The antibody Fv in this run covered a largely hydrophobic surface of a polyhydroxyalkanoic acid system protein from Bacteroidota, where a phenylalanine-rich helical stretch lies beside a strand and its neighbouring loops. All structures and binding changes described here were computed, and none was checked by measurement.

Target sequence: MKVTIPHSHTKEEAVLRIKSLLTELKTKYADRIRNVQETWEGDRGNFSMSLGSFSASGIIDVHPSDVEVNIDLPFFASMFSKQISNLIEEEAKKVLS

Starting design: VH: QVQLQQSGAEVKKPGESLKISCEASGYTFTNYYIGWVRQMPGKGLEWMGIIIPKNSATRYSPPFQGQVTITADRSITTAYLEWSSLKASDTAMYYCARVRDDGGVPGMDPWGQGTLVTVSS VL: DIQMTQSPDSLAVSLGERATINCESSQTSVFFFNQKNGLAWYQQKPGQPPKLLISWASDRASGVPDRFSGSGSGTSFTLTISSLQAEDVAVYYCQQFGEDHITFGQGTRLEIK

A model of the two together, with the target as the first chain:
Amino acid sequence: MKVTIPHSHTKEEAVLRIKSLLTELKTKYADRIRNVQETWEGDRGNFSMSLGSFSASGIIDVHPSDVEVNIDLPFFASMFSKQISNLIEEEAKKVLS
Amino acid sequence: QVQLQQSGAEVKKPGESLKISCEASGYTFTNYYIGWVRQMPGKGLEWMGIIIPKNSATRYSPPFQGQVTITADRSITTAYLEWSSLKASDTAMYYCARVRDDGGVPGMDPWGQGTLVTVSS
Amino acid sequence: DIQMTQSPDSLAVSLGERATINCESSQTSVFFFNQKNGLAWYQQKPGQPPKLLISWASDRASGVPDRFSGSGSGTSFTLTISSLQAEDVAVYYCQQFGEDHITFGQGTRLEIK
């Protein structure tokens, strides 16, 4: 699934803000998010984590005017894609404002 | 009411093809998944696979991957289970069942009445 | 691969007595948004399709009598019938939903003693 969030920062500033989002999500959902890994190659981040007992992974691409998040979910976790998408969009808008 | 109506019993020979149906009614077909379950004579329940009718995505249990094909036709709210070449070991009762897609797994409800498939020479 | 093991394979219980069926899974399945276990229980009477009894380990399905209850978490779950009735003669199955699997237990046959 894909989520796109506009921003008006530099790419470098947007990367920093998105990294802060991942840290905030780990804290806010510490009882349900585990095994978070992220690696960055310039403006592209790769991440993986556990959502409850389910795995999730994806790619974050930071562009000059937006951030694109592509998330790979296991087959039965895809039933939550709307709720996950809404959560990501809401939280990302806060850090990118 | 919410209902899954399966096609009738089949008597086939090894090597023949077969496509059985599961017609859904009483709910919005594209809002739920359809699973298929095998029960061999005197045995327990085995999950075969599942389809998402909204986009035709499928997931098969490993023993059934490549052995059967699950499809759906949204225009007539019907899911299908198909064999290209039946084996005697395919003799079983086959159930379809509805699976929630609104974040409400687990649970398969309702179930179809079952389709008995007998494969013998 | 995921395994679901029920115990006992069969049991006989007197009318009005408590019946207890256990289900053990080889791995956990906890869903993110509700933090509930992806486990269900089914009843299959002779000649009938399975019927959903319990979802989310402990939530009774609509129309299921109060004498049926589910409990447990993680990898260990229990179905309890608090006062067995004649119509409860059936085979009972647990089932786990995971990220890429649906797996049934082997079933437990319940009879009147």
């Amino acid at each position: 699934m894909k989520v796109t969030i506009p921003h008006s920062h530099t790419k470098e500033e947007a990367v920093l803000r998105i990294k802060s989002l991942l840290t905030e999500l780990k804290t806010k959902y510490a009882d349900r998010i585990r095994n978070v890994q992220e690696t960055w190659e310039g403006d592209r981040g790769n991440f993986s984590m556990s959502l409850g007992s389910f795995s999730a992974s994806g790619i974050i691409d930071v562009h000059p005017s937006d951030v694109e998040v592509n998330i790979d979910l296991p087959f039965f976790a895809s039933m939550f894609s709307k709720q996950i998408s809404n959560l990501i969009e809401e939280e990302a808008k806060k850090v990118l404002s | 009411q919410v209902q899954l109506q399966q096609s009738g019993a089949e008597v086939k020979k090894p090597g023949e093809s077969l496509k059985i149906s599961c017609e859904a009614s009483g709910y919005t077909f594209t809002n739920y998944y359809i699973g298929w379950v095998r029960q061999m004579p005197g045995k327990g329940l085995e999950w075969m696979g599942i389809i998402i009718p909204k986009n035709s995505a499928t997931r098969y249990s490993p023993p059934f991957q490549g052995q059967v094909t699950i499809t759906a036709d949204r225009s007539i709210t019907t899911a299908y289970l198909e064999w290209s070449s039946l084996k005697a070991s395919d003799t079983a009762m086959y159930y379809c069942a509805r699976v929630r897609d609104d974040g409400g797994v687990p649970g398969m409800d309702p179930w179809g009445q079952g389709t008995l498939v007998t494969v013998s020479s | 691969d995921i395994q679901m093991t029920q115990s006992p394979d069969s049991l006989a219980v007197s009318l009005g007595e408590r019946a207890t069926i256990n289900c053990e899974s080889s791995q956990t399945s906890v869903f993110f948004f509700n933090q509930k276990n992806g486990l269900a229980w089914y009843q299959q009477k002779p000649g009938q399709p399975p019927k959903l009894l319990i979802s989310w380990a402990s939530d009774r399905a609509s129309g299921v009598p109060d004498r049926f209850s589910g409990s447990g978490s993680g990898t260990s779950f229990t179905l309890t019938i608090s006062s067995l009735q004649a119509e409860d003669v059936a085979v009972y199955y647990c089932q786990q939903f995971g990220e890429d699997h649906i797996t049934f237990g082997q079933g437990t046959r319940l009879e009147i003693k």

Residues are numbered sequentially along each chain. At the outset, the heavy chain lay against target Phe75, Phe76 and Met79. Light-chain CDR-L1 reached from target Tyr29 to Ile84, while CDR-L3 met target Phe54, Ser55, Pro74 and Phe76.

## Step 1: light-chain N34T

Asn34, in CDR-L1, had no stable contact with the target. With threonine there, the design was predicted to bind better and became the baseline. Thr34 made no stable contact either, and the hydrogen bond from light-chain Thr28 to target Ser53 disappeared. The contacts do not explain the gain.

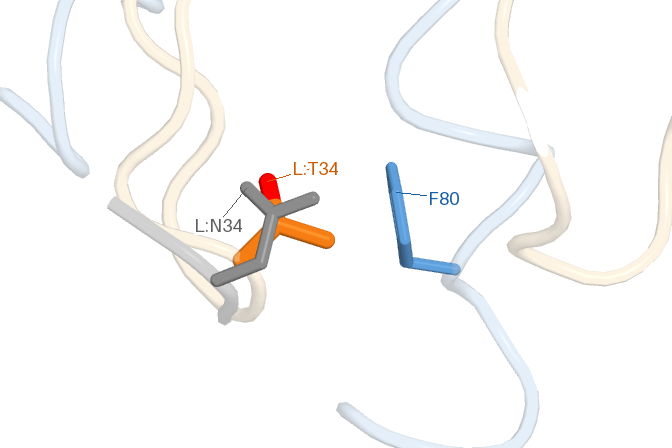
Light-chain N34T near target Phe80, with the old side chain gray, the new one orange and target residues blue. Throughout, dashed lines are the polar contacts of just the one model drawn; only those that persist from model to model count as bonds in the text.

## Step 2: light-chain F31Y

Phe31 of CDR-L1 rested against target Phe54 and Phe80. Tyrosine was predicted to diminish binding. The ring kept both partners, so the cost may have come from placing a hydroxyl in nonpolar surroundings.

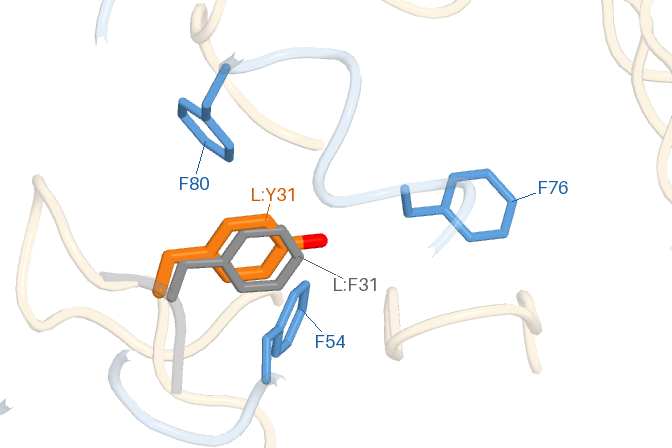
Light-chain F31Y with target Phe54, Phe76 and Phe80.

## Step 3: heavy-chain G103I

Gly103, in CDR-H3, only grazed target Phe80 and Gln83. The isoleucine variant was predicted to bind worse. Ile103 found no lasting partner, and light-chain Phe97 lost a contact with target Phe76. A bulky, branched side chain may have disturbed the loop while gaining nothing.

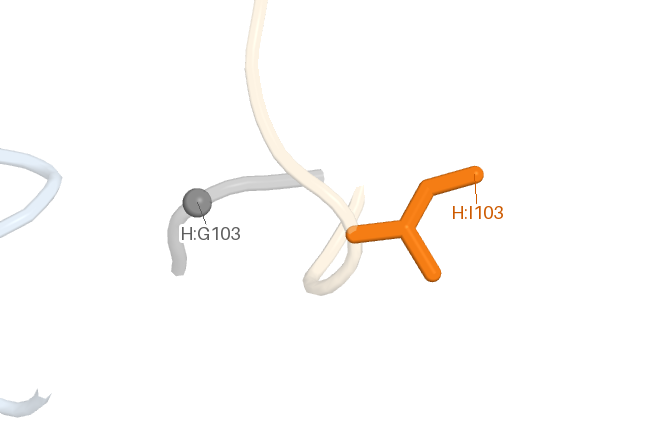
Heavy-chain G103I, with the old binder overlaid on the new pose and no target residue near enough to draw.

## Step 4: light-chain F32M

Phe32 of CDR-L1 nestled among target Tyr29, Arg32, Ile33 and Leu51, and hydrogen-bonded to that arginine through its backbone. Methionine was predicted to diminish binding sharply. Met32 kept the other packing partners but lost Tyr29 and the hydrogen bond, suggesting that a flexible chain could not fill the site as the flat ring had.

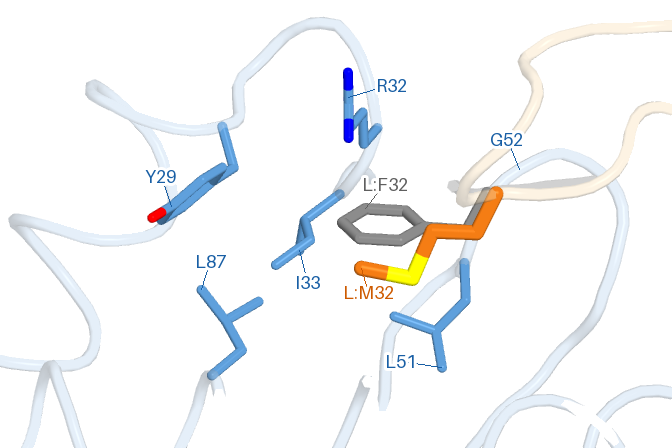
Light-chain F32M among target Tyr29, Arg32, Ile33 and Leu51.

## Step 5: light-chain S29T

Ser29, also in CDR-L1, brushed target Ser53 and Phe54. Adding a methyl group gave a design predicted to bind far worse. Thr29 had no stable contact, and the losses spread: light-chain Phe32 gave up its hydrogen bond to target Arg32, Phe97 its packing with target Phe76, and Glu99 a backbone hydrogen bond with target Phe75. Branching here probably shifted the loop, and the whole binder with it.

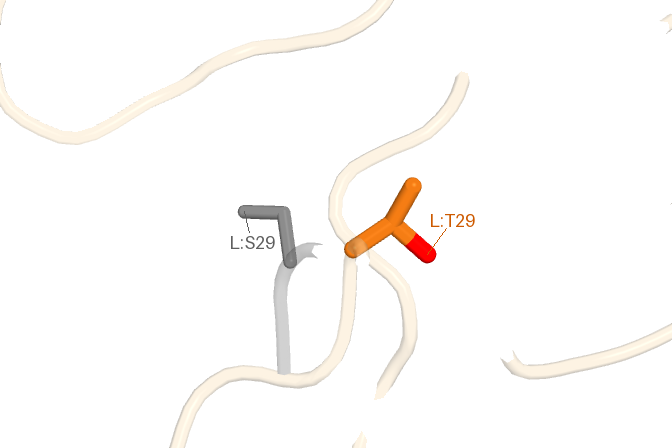
Light-chain S29T, with the old binder overlaid on the new pose and no target residue within drawing range.

## Step 6: light-chain F32G

This substitution removed the ring that lay against target Tyr29, Arg32, Ile33 and Leu51. The variant was predicted to bind far worse, and it could not be placed reliably on the target. Glycine presumably left the site empty and loosened the loop.

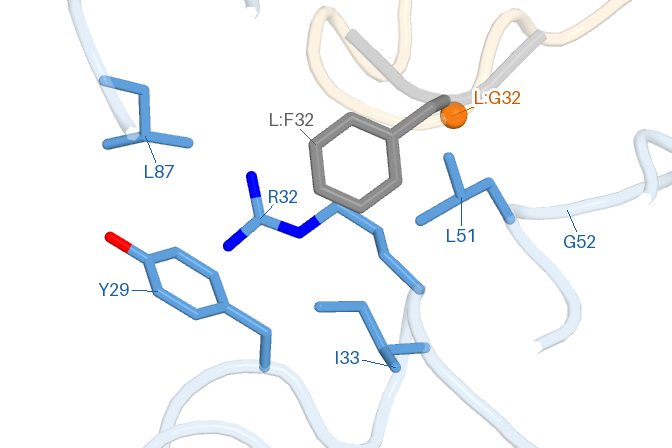
Light-chain F32G beside target Tyr29, Arg32, Ile33 and Leu51.

## Step 7: heavy-chain G103D

Aspartate replaced the glycine that skimmed target Phe80 and Gln83. Predicted binding was about the same, so the baseline stood. Asp103 made no stable contact, and light-chain Phe97 again left target Phe76, so that loss alone is unlikely to explain the isoleucine result. A small polar group may simply sit more easily at this edge.

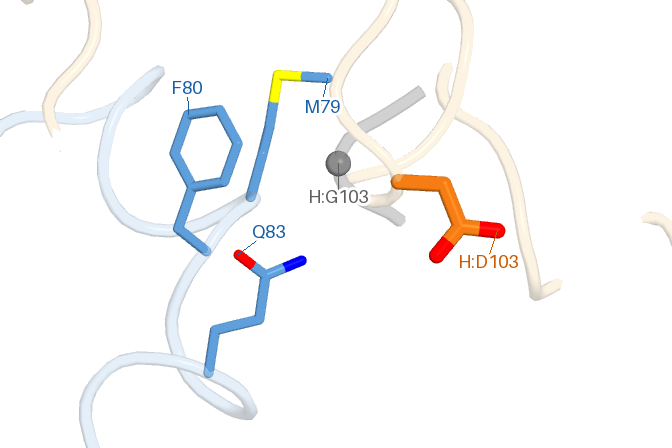
Heavy-chain G103D near target Met79, Phe80 and Gln83.

## Step 8: heavy-chain I50N

Ile50, in CDR-H2, lay against target Phe75 and Phe76. Asparagine was predicted to diminish binding greatly, and no dependable arrangement of the complex emerged. A polar amide was probably a poor replacement for hydrocarbon against those rings.

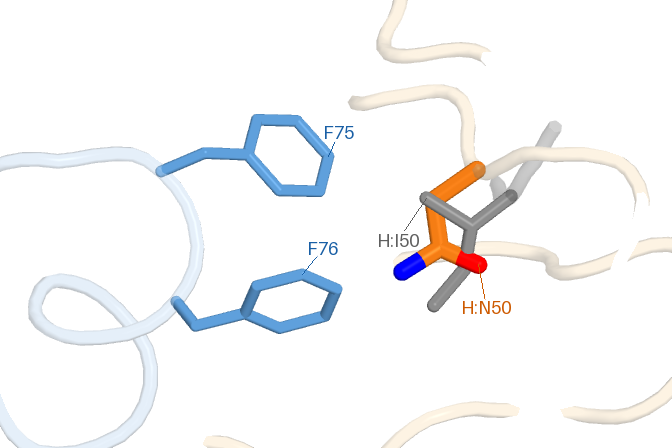
Heavy-chain I50N facing target Phe75 and Phe76.

## Step 9: light-chain E99P

Glu99 of CDR-L3 leaned on target Phe54 and Pro74, hydrogen-bonded to the side chain and backbone of target Ser55, and made backbone hydrogen bonds with target Phe75 and Phe76. With proline, the design was predicted to bind worse. The packing and the bond to Phe76 survived, but the bonds to Ser55 and Phe75 did not. Proline has neither a carboxylate nor a backbone NH, which likely accounts for the loss.

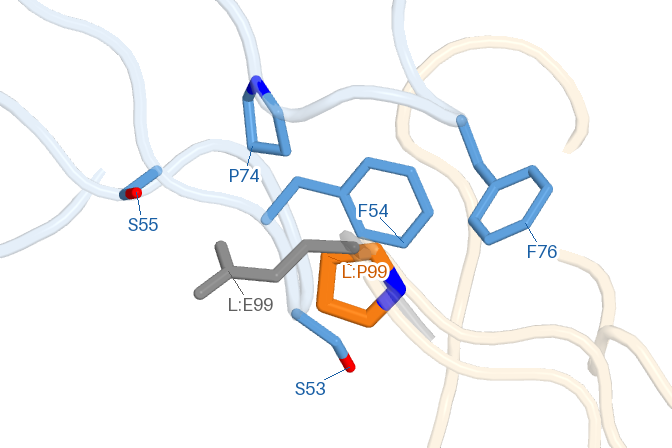
Light-chain E99P with target Phe54, Ser55, Pro74 and Phe76.

## Step 10: light-chain F32Q

Glutamine took the place of the ring held by target Tyr29, Arg32, Ile33 and Leu51. This variant was predicted to bind much worse, and its position on the target was uncertain. A flexible, polar side chain apparently offered little to a mostly hydrophobic site.

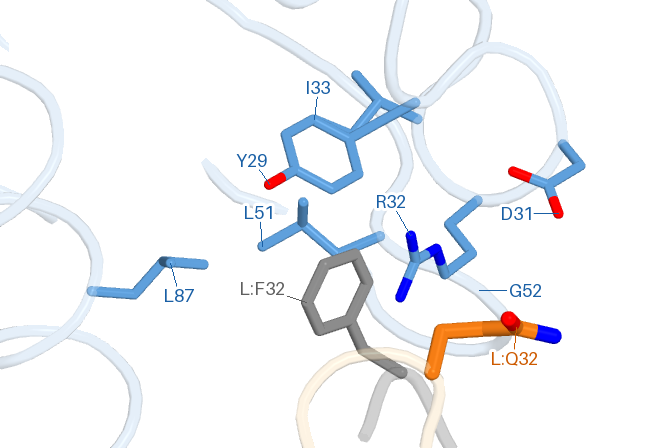
Light-chain F32Q amid target Tyr29, Arg32, Ile33 and Leu51.

## Step 11: light-chain D100N

Asp100, in CDR-L3, made only glancing contact with target Phe75 and Phe76. Asparagine was predicted to boost binding, and it joined N34T in the baseline. Asn100 settled against target Pro74 and hydrogen-bonded to the backbone of target Phe75. The amide keeps aspartate's shape but is uncharged and can donate a hydrogen bond, which probably suited this nonpolar patch.

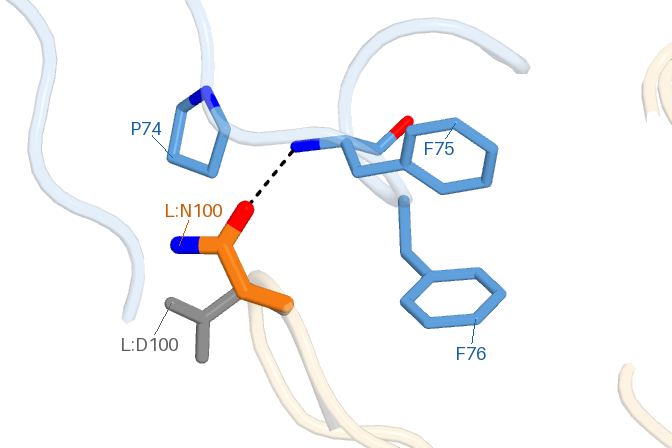
Light-chain D100N next to target Pro74, Phe75 and Phe76.

## Step 12: heavy-chain R100P

Arg100 of CDR-H3 lightly touched target Met79. Proline left predicted binding essentially unchanged and was not kept. Pro100 was just as marginal, although light-chain Phe97 gained contact with Met79. The arginine's charge seems to have mattered little.

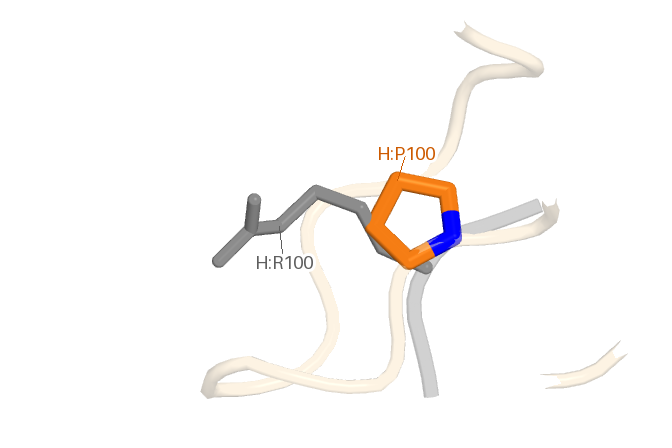
Heavy-chain R100P, with no target residue close enough to be shown.

## Step 13: heavy-chain G103D

This substitution was repeated on the newer baseline, where Gly103 grazed target Met79 and Phe80. Again, predicted binding hardly moved, and the glycine stayed. Asp103 formed no lasting contact, consistent with a peripheral position.

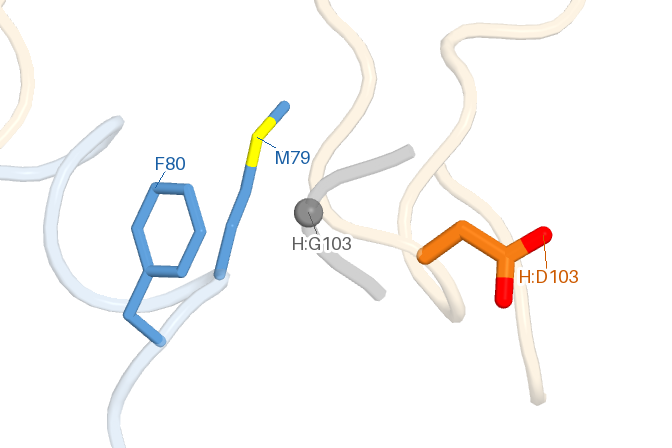
Heavy-chain G103D near target Met79 and Phe80.

## Step 14: light-chain I102F

Ile102, in CDR-L3, sat against target Phe76. The phenylalanine variant was predicted to bind far worse, with no trustworthy model of the complex. The larger ring may have crowded the space that Phe76 occupied.

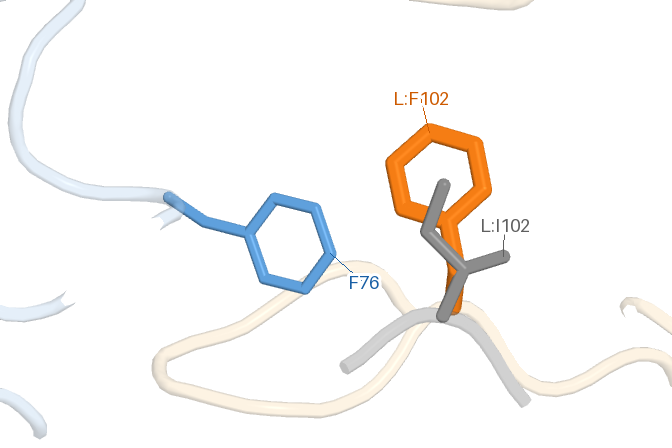
Light-chain I102F opposite target Phe76.

## Step 15: light-chain N100L

Asn100 touched target Pro74 and hydrogen-bonded to the backbone of target Phe75. Leucine was predicted to diminish binding severely, and the binder could not be positioned with confidence. Leucine's side chain cannot hydrogen-bond, so the benefit of asparagine likely involved its amide as well as the removal of charge.

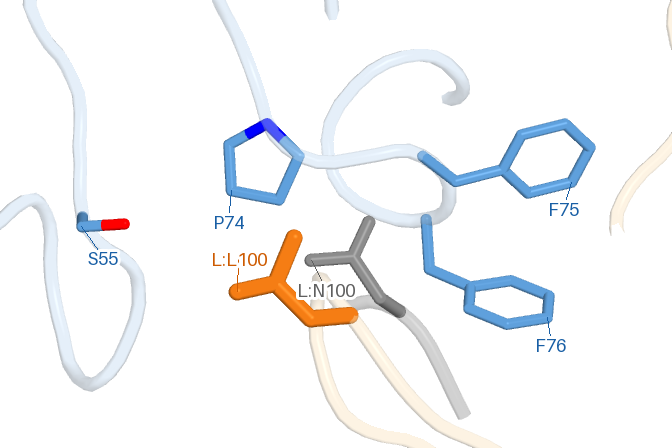
Light-chain N100L overlaid on the earlier design's pose, with target Ser55, Pro74, Phe75 and Phe76.

## Step 16: light-chain T34I

In the current baseline, Thr34 had come to rest against target Phe80. With isoleucine, the design was predicted to bind much worse. Ile34 held no stable contact despite being more hydrophobic. Since asparagine also fared worse than threonine, the loop may need both a compact branched shape and a hydroxyl here.

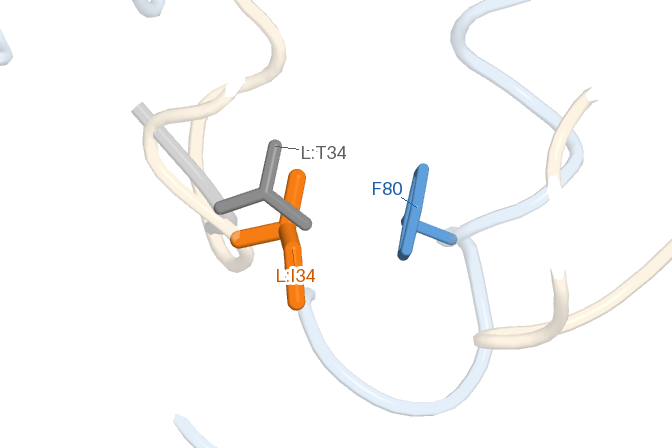
Light-chain T34I beside target Phe80.

## Step 17: heavy-chain D102E

Asp102 of CDR-H3 brushed target Met79 and Gln83. Glutamate made little difference to predicted binding and was not retained. Glu102 also reached target Ser81 and Lys82, but only faintly, while heavy-chain Tyr33 lost a hydrogen bond to target Ser78. The extra length apparently secured nothing firm.

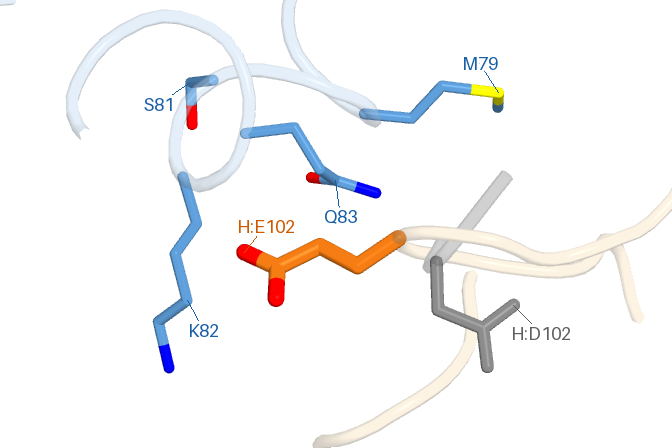
Heavy-chain D102E with target Met79, Ser81, Lys82 and Gln83.

## Step 18: light-chain F32L

Leucine replaced the ring that contacted target Tyr29, Arg32, Ile33 and Leu51. The result was predicted to bind far worse. Leu32 kept Arg32 and Leu51 but lost Tyr29, Ile33 and the backbone hydrogen bond. As with methionine, hydrophobicity seemed insufficient without the ring's breadth and reach.

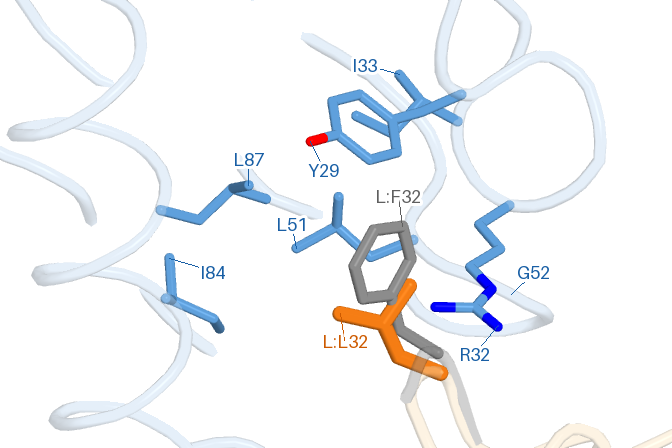
Light-chain F32L among target Tyr29, Arg32, Ile33 and Leu51.

## The resulting design

The best design carried light-chain N34T+D100N and an unchanged heavy chain. It was predicted to bind far better than the start, although its modelled interface was only moderately certain.

Final design: VH: QVQLQQSGAEVKKPGESLKISCEASGYTFTNYYIGWVRQMPGKGLEWMGIIIPKNSATRYSPPFQGQVTITADRSITTAYLEWSSLKASDTAMYYCARVRDDGGVPGMDPWGQGTLVTVSS VL: DIQMTQSPDSLAVSLGERATINCESSQTSVFFFTQKNGLAWYQQKPGQPPKLLISWASDRASGVPDRFSGSGSGTSFTLTISSLQAEDVAVYYCQQFGENHITFGQGTRLEIK

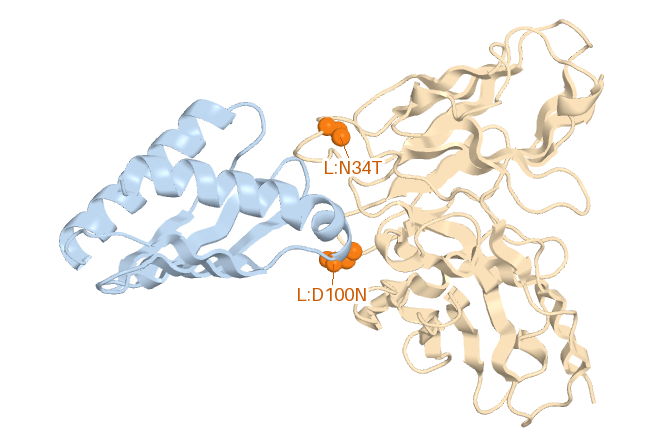
The whole final complex, with the target pale blue, the binder pale orange and the side chains that differ from the start as orange spheres.

## What this target wants

The predictions favor phenylalanine at light-chain 32, filling the site formed by target Tyr29, Arg32, Ile33 and Leu51, and at light-chain 31, against target Phe54 and Phe80. They favor isoleucine at heavy-chain 50, against target Phe75 and Phe76, and at light-chain 102, against Phe76.

Around this hydrophobic core, the preferred light-chain residues are polar and closely fitted: Glu99 bonding to target Ser55, Asn100 bonding to the backbone of target Phe75, Thr34 beside target Phe80, and a small Ser29.

The models argue against losing the ring at light-chain 32, adding polarity at light-chain 31 or heavy-chain 50, enlarging light-chain 29 or 102, and replacing the polar groups at light-chain 34, 99 or 100 with hydrocarbon. Heavy-chain 100, 102 and 103 tolerated the substitutions tried, except isoleucine at 103, but none brought a predicted gain.